The target is an SMI1/KNR4 family protein from Oscillospiraceae. Its binding site spans helices, strands and loops, mixing aromatic side chains with many acidic ones.

Target sequence: MSLFGDIDLTKLFDHDSEYGKSYVFGELTDEMIARAEQTLGYKMPASYIELLKVQNGGMISDEFDESWLTTIYGIGPTADTYNSLEERFENWKEEWEYPDIGIPFGETQSAGHDMYYMDFRSADENGEPRIVRIDNEMDNEVYFVADNLVEFIKLIIANQEIEEKCLD

The starting design is a helical minibinder of 88 residues: FAELMEEVWREVLAAAEAAGLSEGNIARTYRAYLRYVRRLRRLFQRDTERAKEYRAREGLTKEDDQRGRIARAKAELLRFVNHLASQQ

All structures and binding effects described here are computed, not measured. Each step swaps binder residues in the reference, the best design so far.

Q: The starting design has no reliable pose, so the contacts of R28 in its helix 2 are unknown. Does R28V improve binding?

A: Yes, predicted binding improves, and this variant becomes the reference. V28 rests against target E18 and Y19. A compact nonpolar side chain probably suits the tyrosine ring better than a long, charged one.

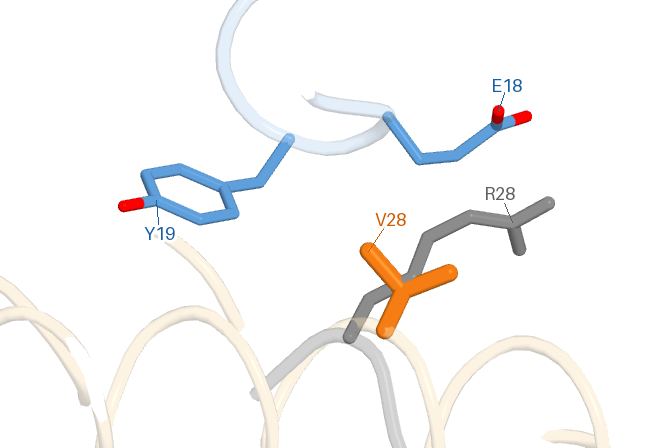
R28V beside target E18 and Y19, with the old side chain gray, the new one orange and target residues blue. The close-ups each come from a single predicted structure, whose polar contacts are dashed; a bond that most other predictions lack is treated as absent in the text.

Q: In binder helix 4, F80 and H83 both touch target Y82. F80 also hydrogen-bonds to it through the backbone and meets target Y19. Would I regret ordering F80Y/H83V?

A: Probably; predicted binding gets far worse, and the reference stays. No dependable pose remains. The added hydroxyl may fit poorly between the target tyrosines, or valine may be too short, but neither swap is tested alone.

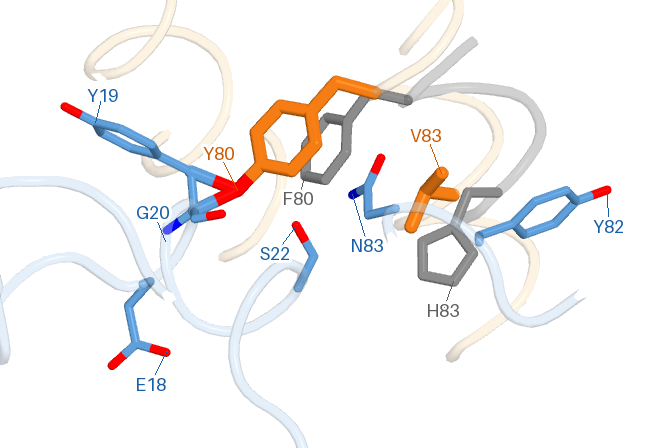
F80Y/H83V with target Y19, Y82 and N83.

Q: R50 in binder helix 3 pairs with target E141 and hydrogen-bonds to Y143, close to the positive R133. R72 in helix 4 lies against target W96, G112 and H113, hydrogen-bonding to N136 and the G112 backbone. Does R50F/R72A hold on as well?

A: No, it is predicted to hold less well and is dropped. F50 only grazes target R133 and E164, A72 touches just target A111, and binder R35 leaves target Y19. Losing polar bonds at both positions may explain the decline.

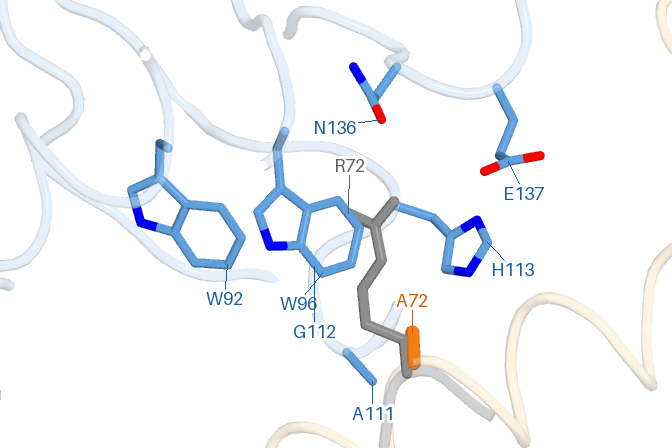
R72A with target W96, A111, G112, H113 and N136.

Q: Y54 in binder helix 3 leans on target E137 and M138, while R72 sits by target W96 and H113 as before. True or false: Y54R/R72A weakens binding.

A: True, the model makes it weaker, so the reference stands. R54 forms salt bridges with target D135 and E137 and still meets M138, but A72 touches only target W96. R72A is common to both of these declines, which casts suspicion on it without proving it the cause.

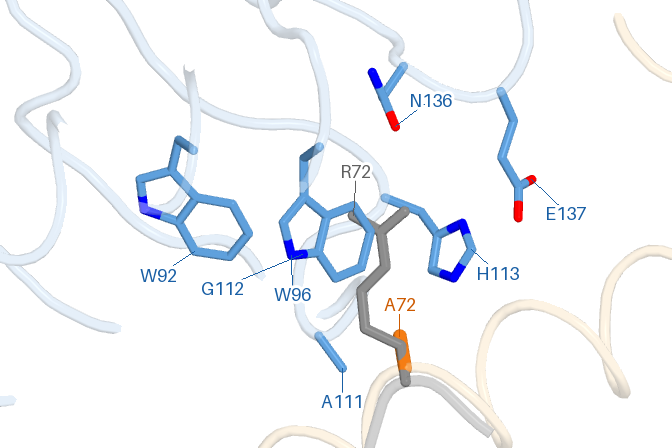
R72A near target W96, H113 and E137.

Q: R42 in binder helix 2 makes salt bridges with target D65 and E66 and a hydrogen bond to that aspartate's backbone. Does R42N improve on the reference?

A: No, computed binding declines, and R42 stays. N42 scarcely reaches target D65, and binder R35 and R50 shift contacts. Asparagine likely lacks the reach to engage this acidic loop, at least in this background.

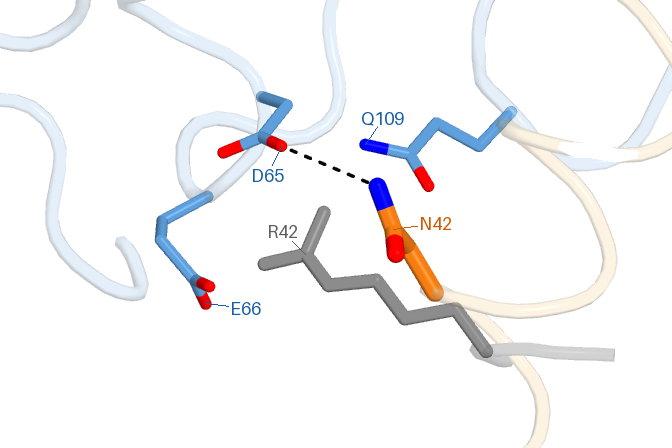
R42N with target D65, E66 and Q109.

Q: R31 in binder helix 2 only brushes target E18 and Y19, and R69 in helix 4 touches target H113. Is R31E/R69I an order I'd regret?

A: No, predicted binding improves greatly, and both swaps are kept. E31 hydrogen-bonds to target S17 and the backbone of E18 and Y19, while I69 stays on target H113. Binder R35 moves from target Y19 to S17. Glutamate plausibly caps the start of a target helix, where backbone NH groups welcome negative charge, though I69 may also contribute.

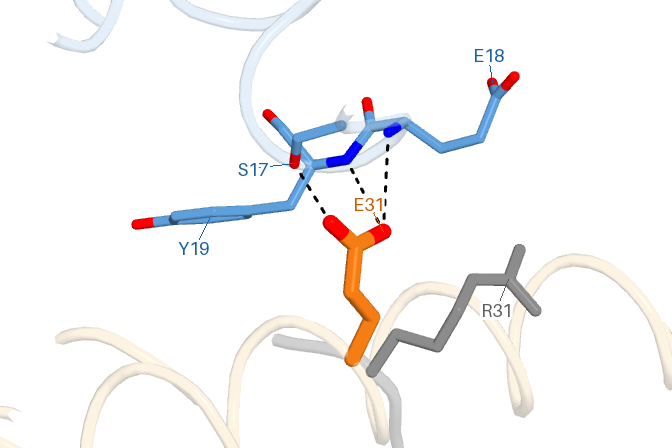
R31E with target S17, E18 and Y19.

Q: R39 in binder helix 2 contacts target T70 and Q109. In helix 4, G68 skims target H113, and R72 reaches target W96, A111, G112, H113 and N136. Does R39N/G68I/R72S hold on as well?

A: Yes, and even better by prediction, so all three carry forward. N39 keeps target Q109, I68 hardly touches target H113, and S72 retains target W96 and a hydrogen bond to H113. A small residue can therefore serve at position 72, but the contacts do not explain the gain.

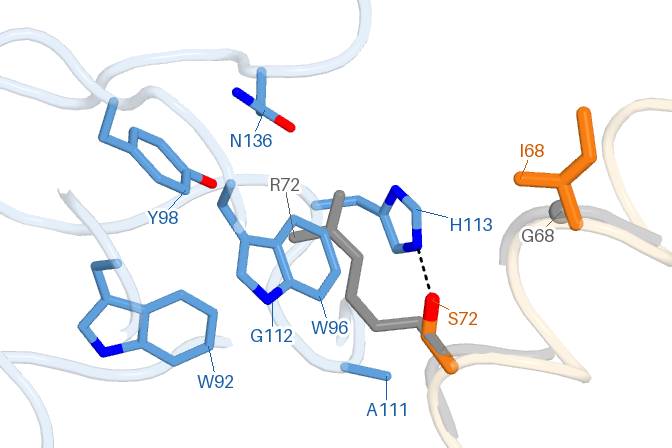
G68I/R72S with target W96 and H113.

Q: Y36 in binder helix 2 rests on target A111. R79 in helix 4 touches target Y82, hydrogen-bonds to N83 and pairs with E87, near the positive R88. True or false: Y36Q/R79N weakens binding.

A: False; predicted binding barely shifts, and the reference is unchanged. Q36 and N79 make only glancing contact with target A111 and Y82, respectively. Less repulsion from target R88, along with new contacts elsewhere, may offset the losses.

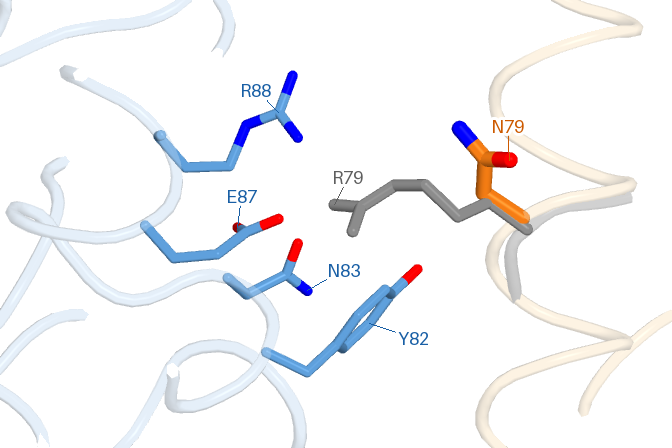
R79N with target Y82, N83, E87 and R88.

Q: R38 in binder helix 2 pairs with target D62, and R57 in helix 3 with target D139. Does R38K/R57K improve binding?

A: No, modelled binding is on a par, so the arginines stay. Both lysines preserve the salt bridges, suggesting that either positive side chain serves here.

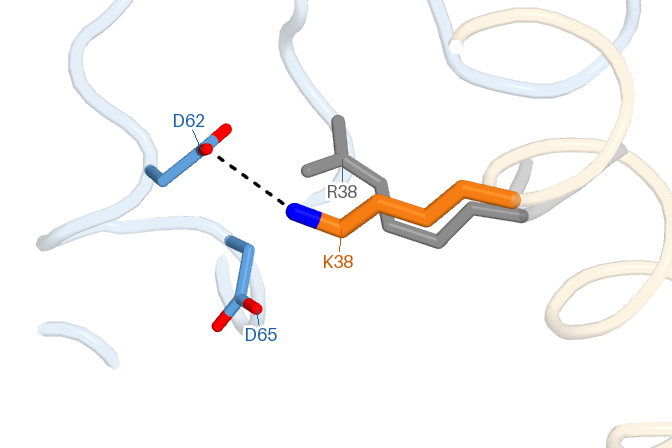
R38K with target D62 and D65.

Q: R35 in binder helix 2 touches target M59 and pairs with D62. The binder's own D65, in helix 4, sits near the similarly negative target E137. Would I regret ordering R35W/D65H?

A: No, it improves predicted binding and becomes the reference. W35 spreads across target Y19, M59 and T70, and H65 hydrogen-bonds to target E137. Binder L43, R46 and T48 also gain contacts. Covering a largely nonpolar patch and removing a charge repulsion could each help.

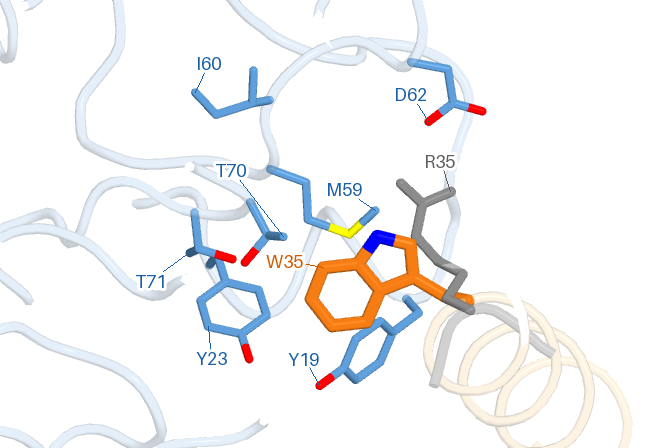
R35W with target Y19, M59, D62 and T70.

Q: In binder helix 3, E53 and Y54 both lie against target M138, and Y54 also meets target E137. Does E53R/Y54F hold on as well as before?

A: Yes, just as well in the model, and it is not adopted. F54 keeps the same partners, so the hydroxyl seems dispensable. R53 adds a salt bridge to target E141 and a hydrogen bond to Y143, without evident benefit.

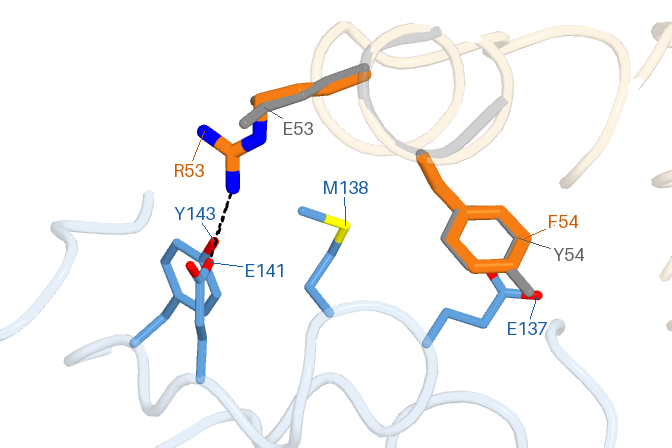
E53R/Y54F with target E137, M138, E141 and Y143.

Q: L43 in binder helix 2 nestles against target W68, Q109 and S110. True or false: L43Y makes a weaker binder.

A: False; computed binding hardly moves, and leucine stays. Y43 keeps those contacts and adds a hydrogen bond to target E137. That bond may do little more than replace one to water.

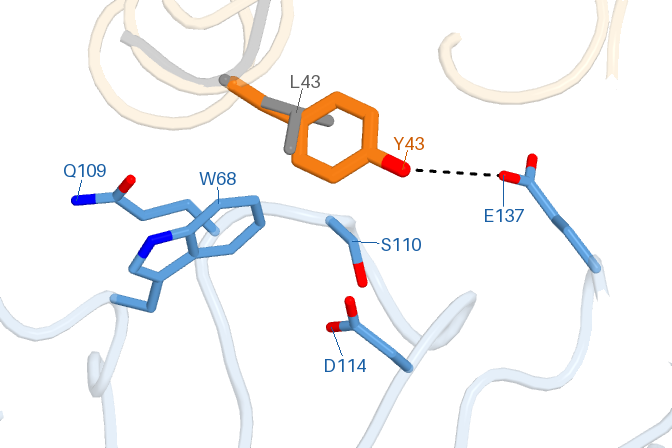
L43Y with target W68, Q109, S110 and E137.

Q: In binder helix 4, S72 touches target W96 and hydrogen-bonds to H113, while H83 rests on target Y82. Does S72A/H83I improve binding?

A: No, predicted binding matches the reference, which remains. A72 keeps target W96 but loses the hydrogen bond, and I83 still meets target Y82. The serine's bond thus appears inessential, and alanine is tolerated in this setting.

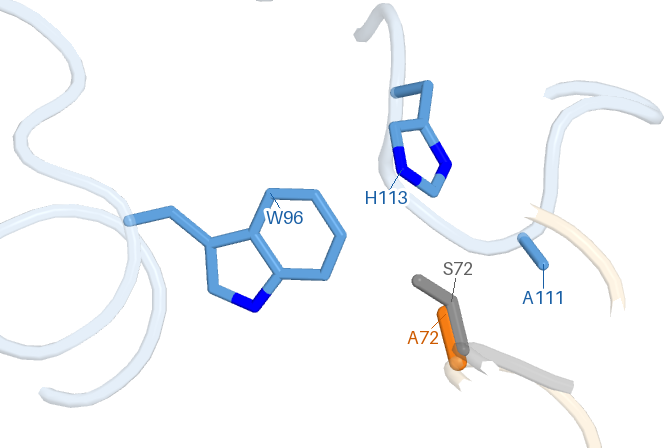
S72A with target W96, A111 and H113.

Q: Binder R42 and R79 pair with target D65 and E87, respectively, and binder L43 contacts target W68, Q109 and S110. Would I regret R42E/L43I/R79Y?

A: Not really; expected binding is about the same, and the reference stays. E42 only grazes target Q109, I43 keeps leucine's partners, and Y79 touches target Y82 and hydrogen-bonds to E87. Since R42N alone is predicted to hurt, either the other swaps compensate or this reference depends less on R42.

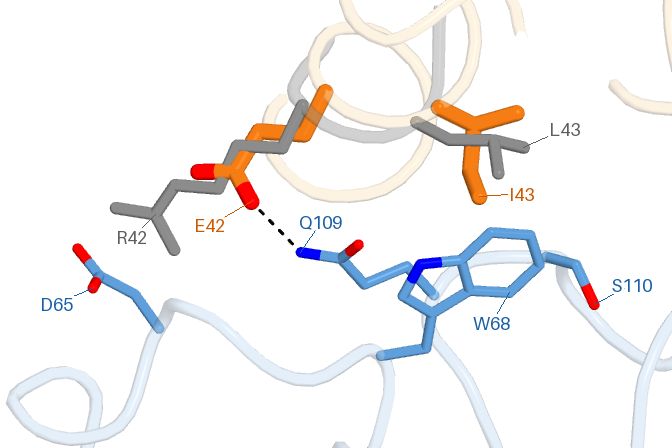
R42E/L43I with target D65, W68, Q109 and S110.

Q: Binder N39 touches target Q109, and binder R79 pairs with target E87 near R88. Does N39H/R79T still hold on as well?

A: Yes, just as well by prediction, and neither swap is kept. H39 adds contact with target T70, while T79 gives up the salt bridge and only brushes target Y82. Binder L43, R46 and T48 lose contacts. Attraction and repulsion at R79 may roughly cancel, making it easy to replace.

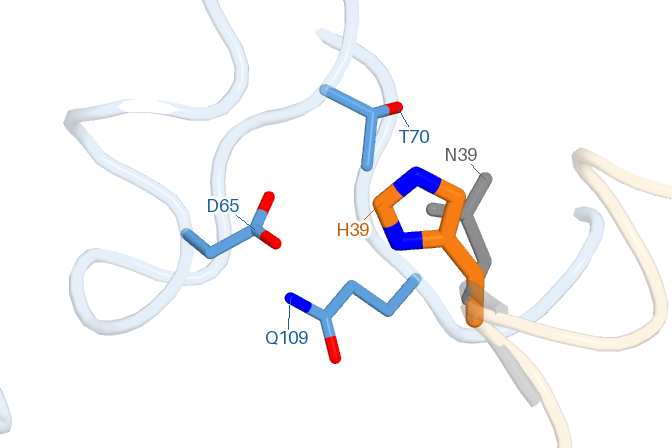
N39H with target D65, T70 and Q109.

The best design overall is the reference set by R35W/D65H. It carries R28V/R31E/R35W/R39N/D65H/G68I/R69I/R72S, has a confidently modelled interface, and is predicted to bind far better than the start.

Final sequence: FAELMEEVWREVLAAAEAAGLSEGNIAVTYEAYLWYVRNLRRLFQRDTERAKEYRAREGLTKEDHQRIIIASAKAELLRFVNHLASQQ

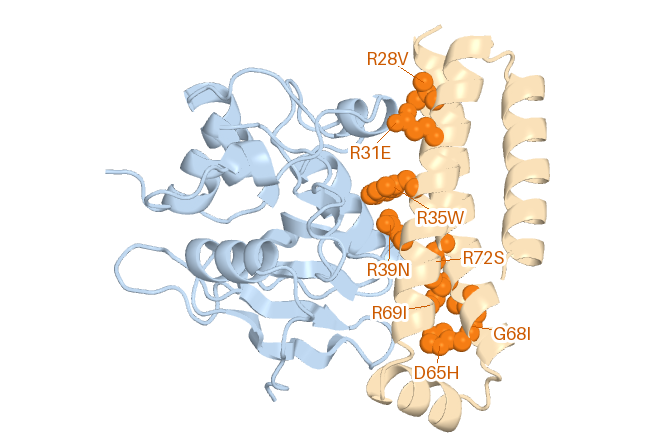
The final complex, with the target pale blue, the binder pale orange and side chains that differ from the start as orange spheres.

The predictions favor a binder that surrounds target Y19 with nonpolar side chains: valine at 28, tryptophan at 35 and phenylalanine at 80. They also favor glutamate at 31 facing target S17 and the neighboring backbone, a neutral hydrogen-bonding residue at 65 beside target E137, and isoleucine at 69 with a small residue at 72 near target H113 and W96. Among the gains, only that of V28 is isolated.

Toward the target's acidic loops, arginine or lysine serves at binder positions 38 and 57, and arginine is the safer choice at 42. Position 43 accepts leucine, isoleucine or tyrosine against target W68, and 79 tolerates varied side chains. The predictions disfavor arginine at 28, asparagine at 42, R72A combined with R50F or Y54R, and especially F80Y/H83V.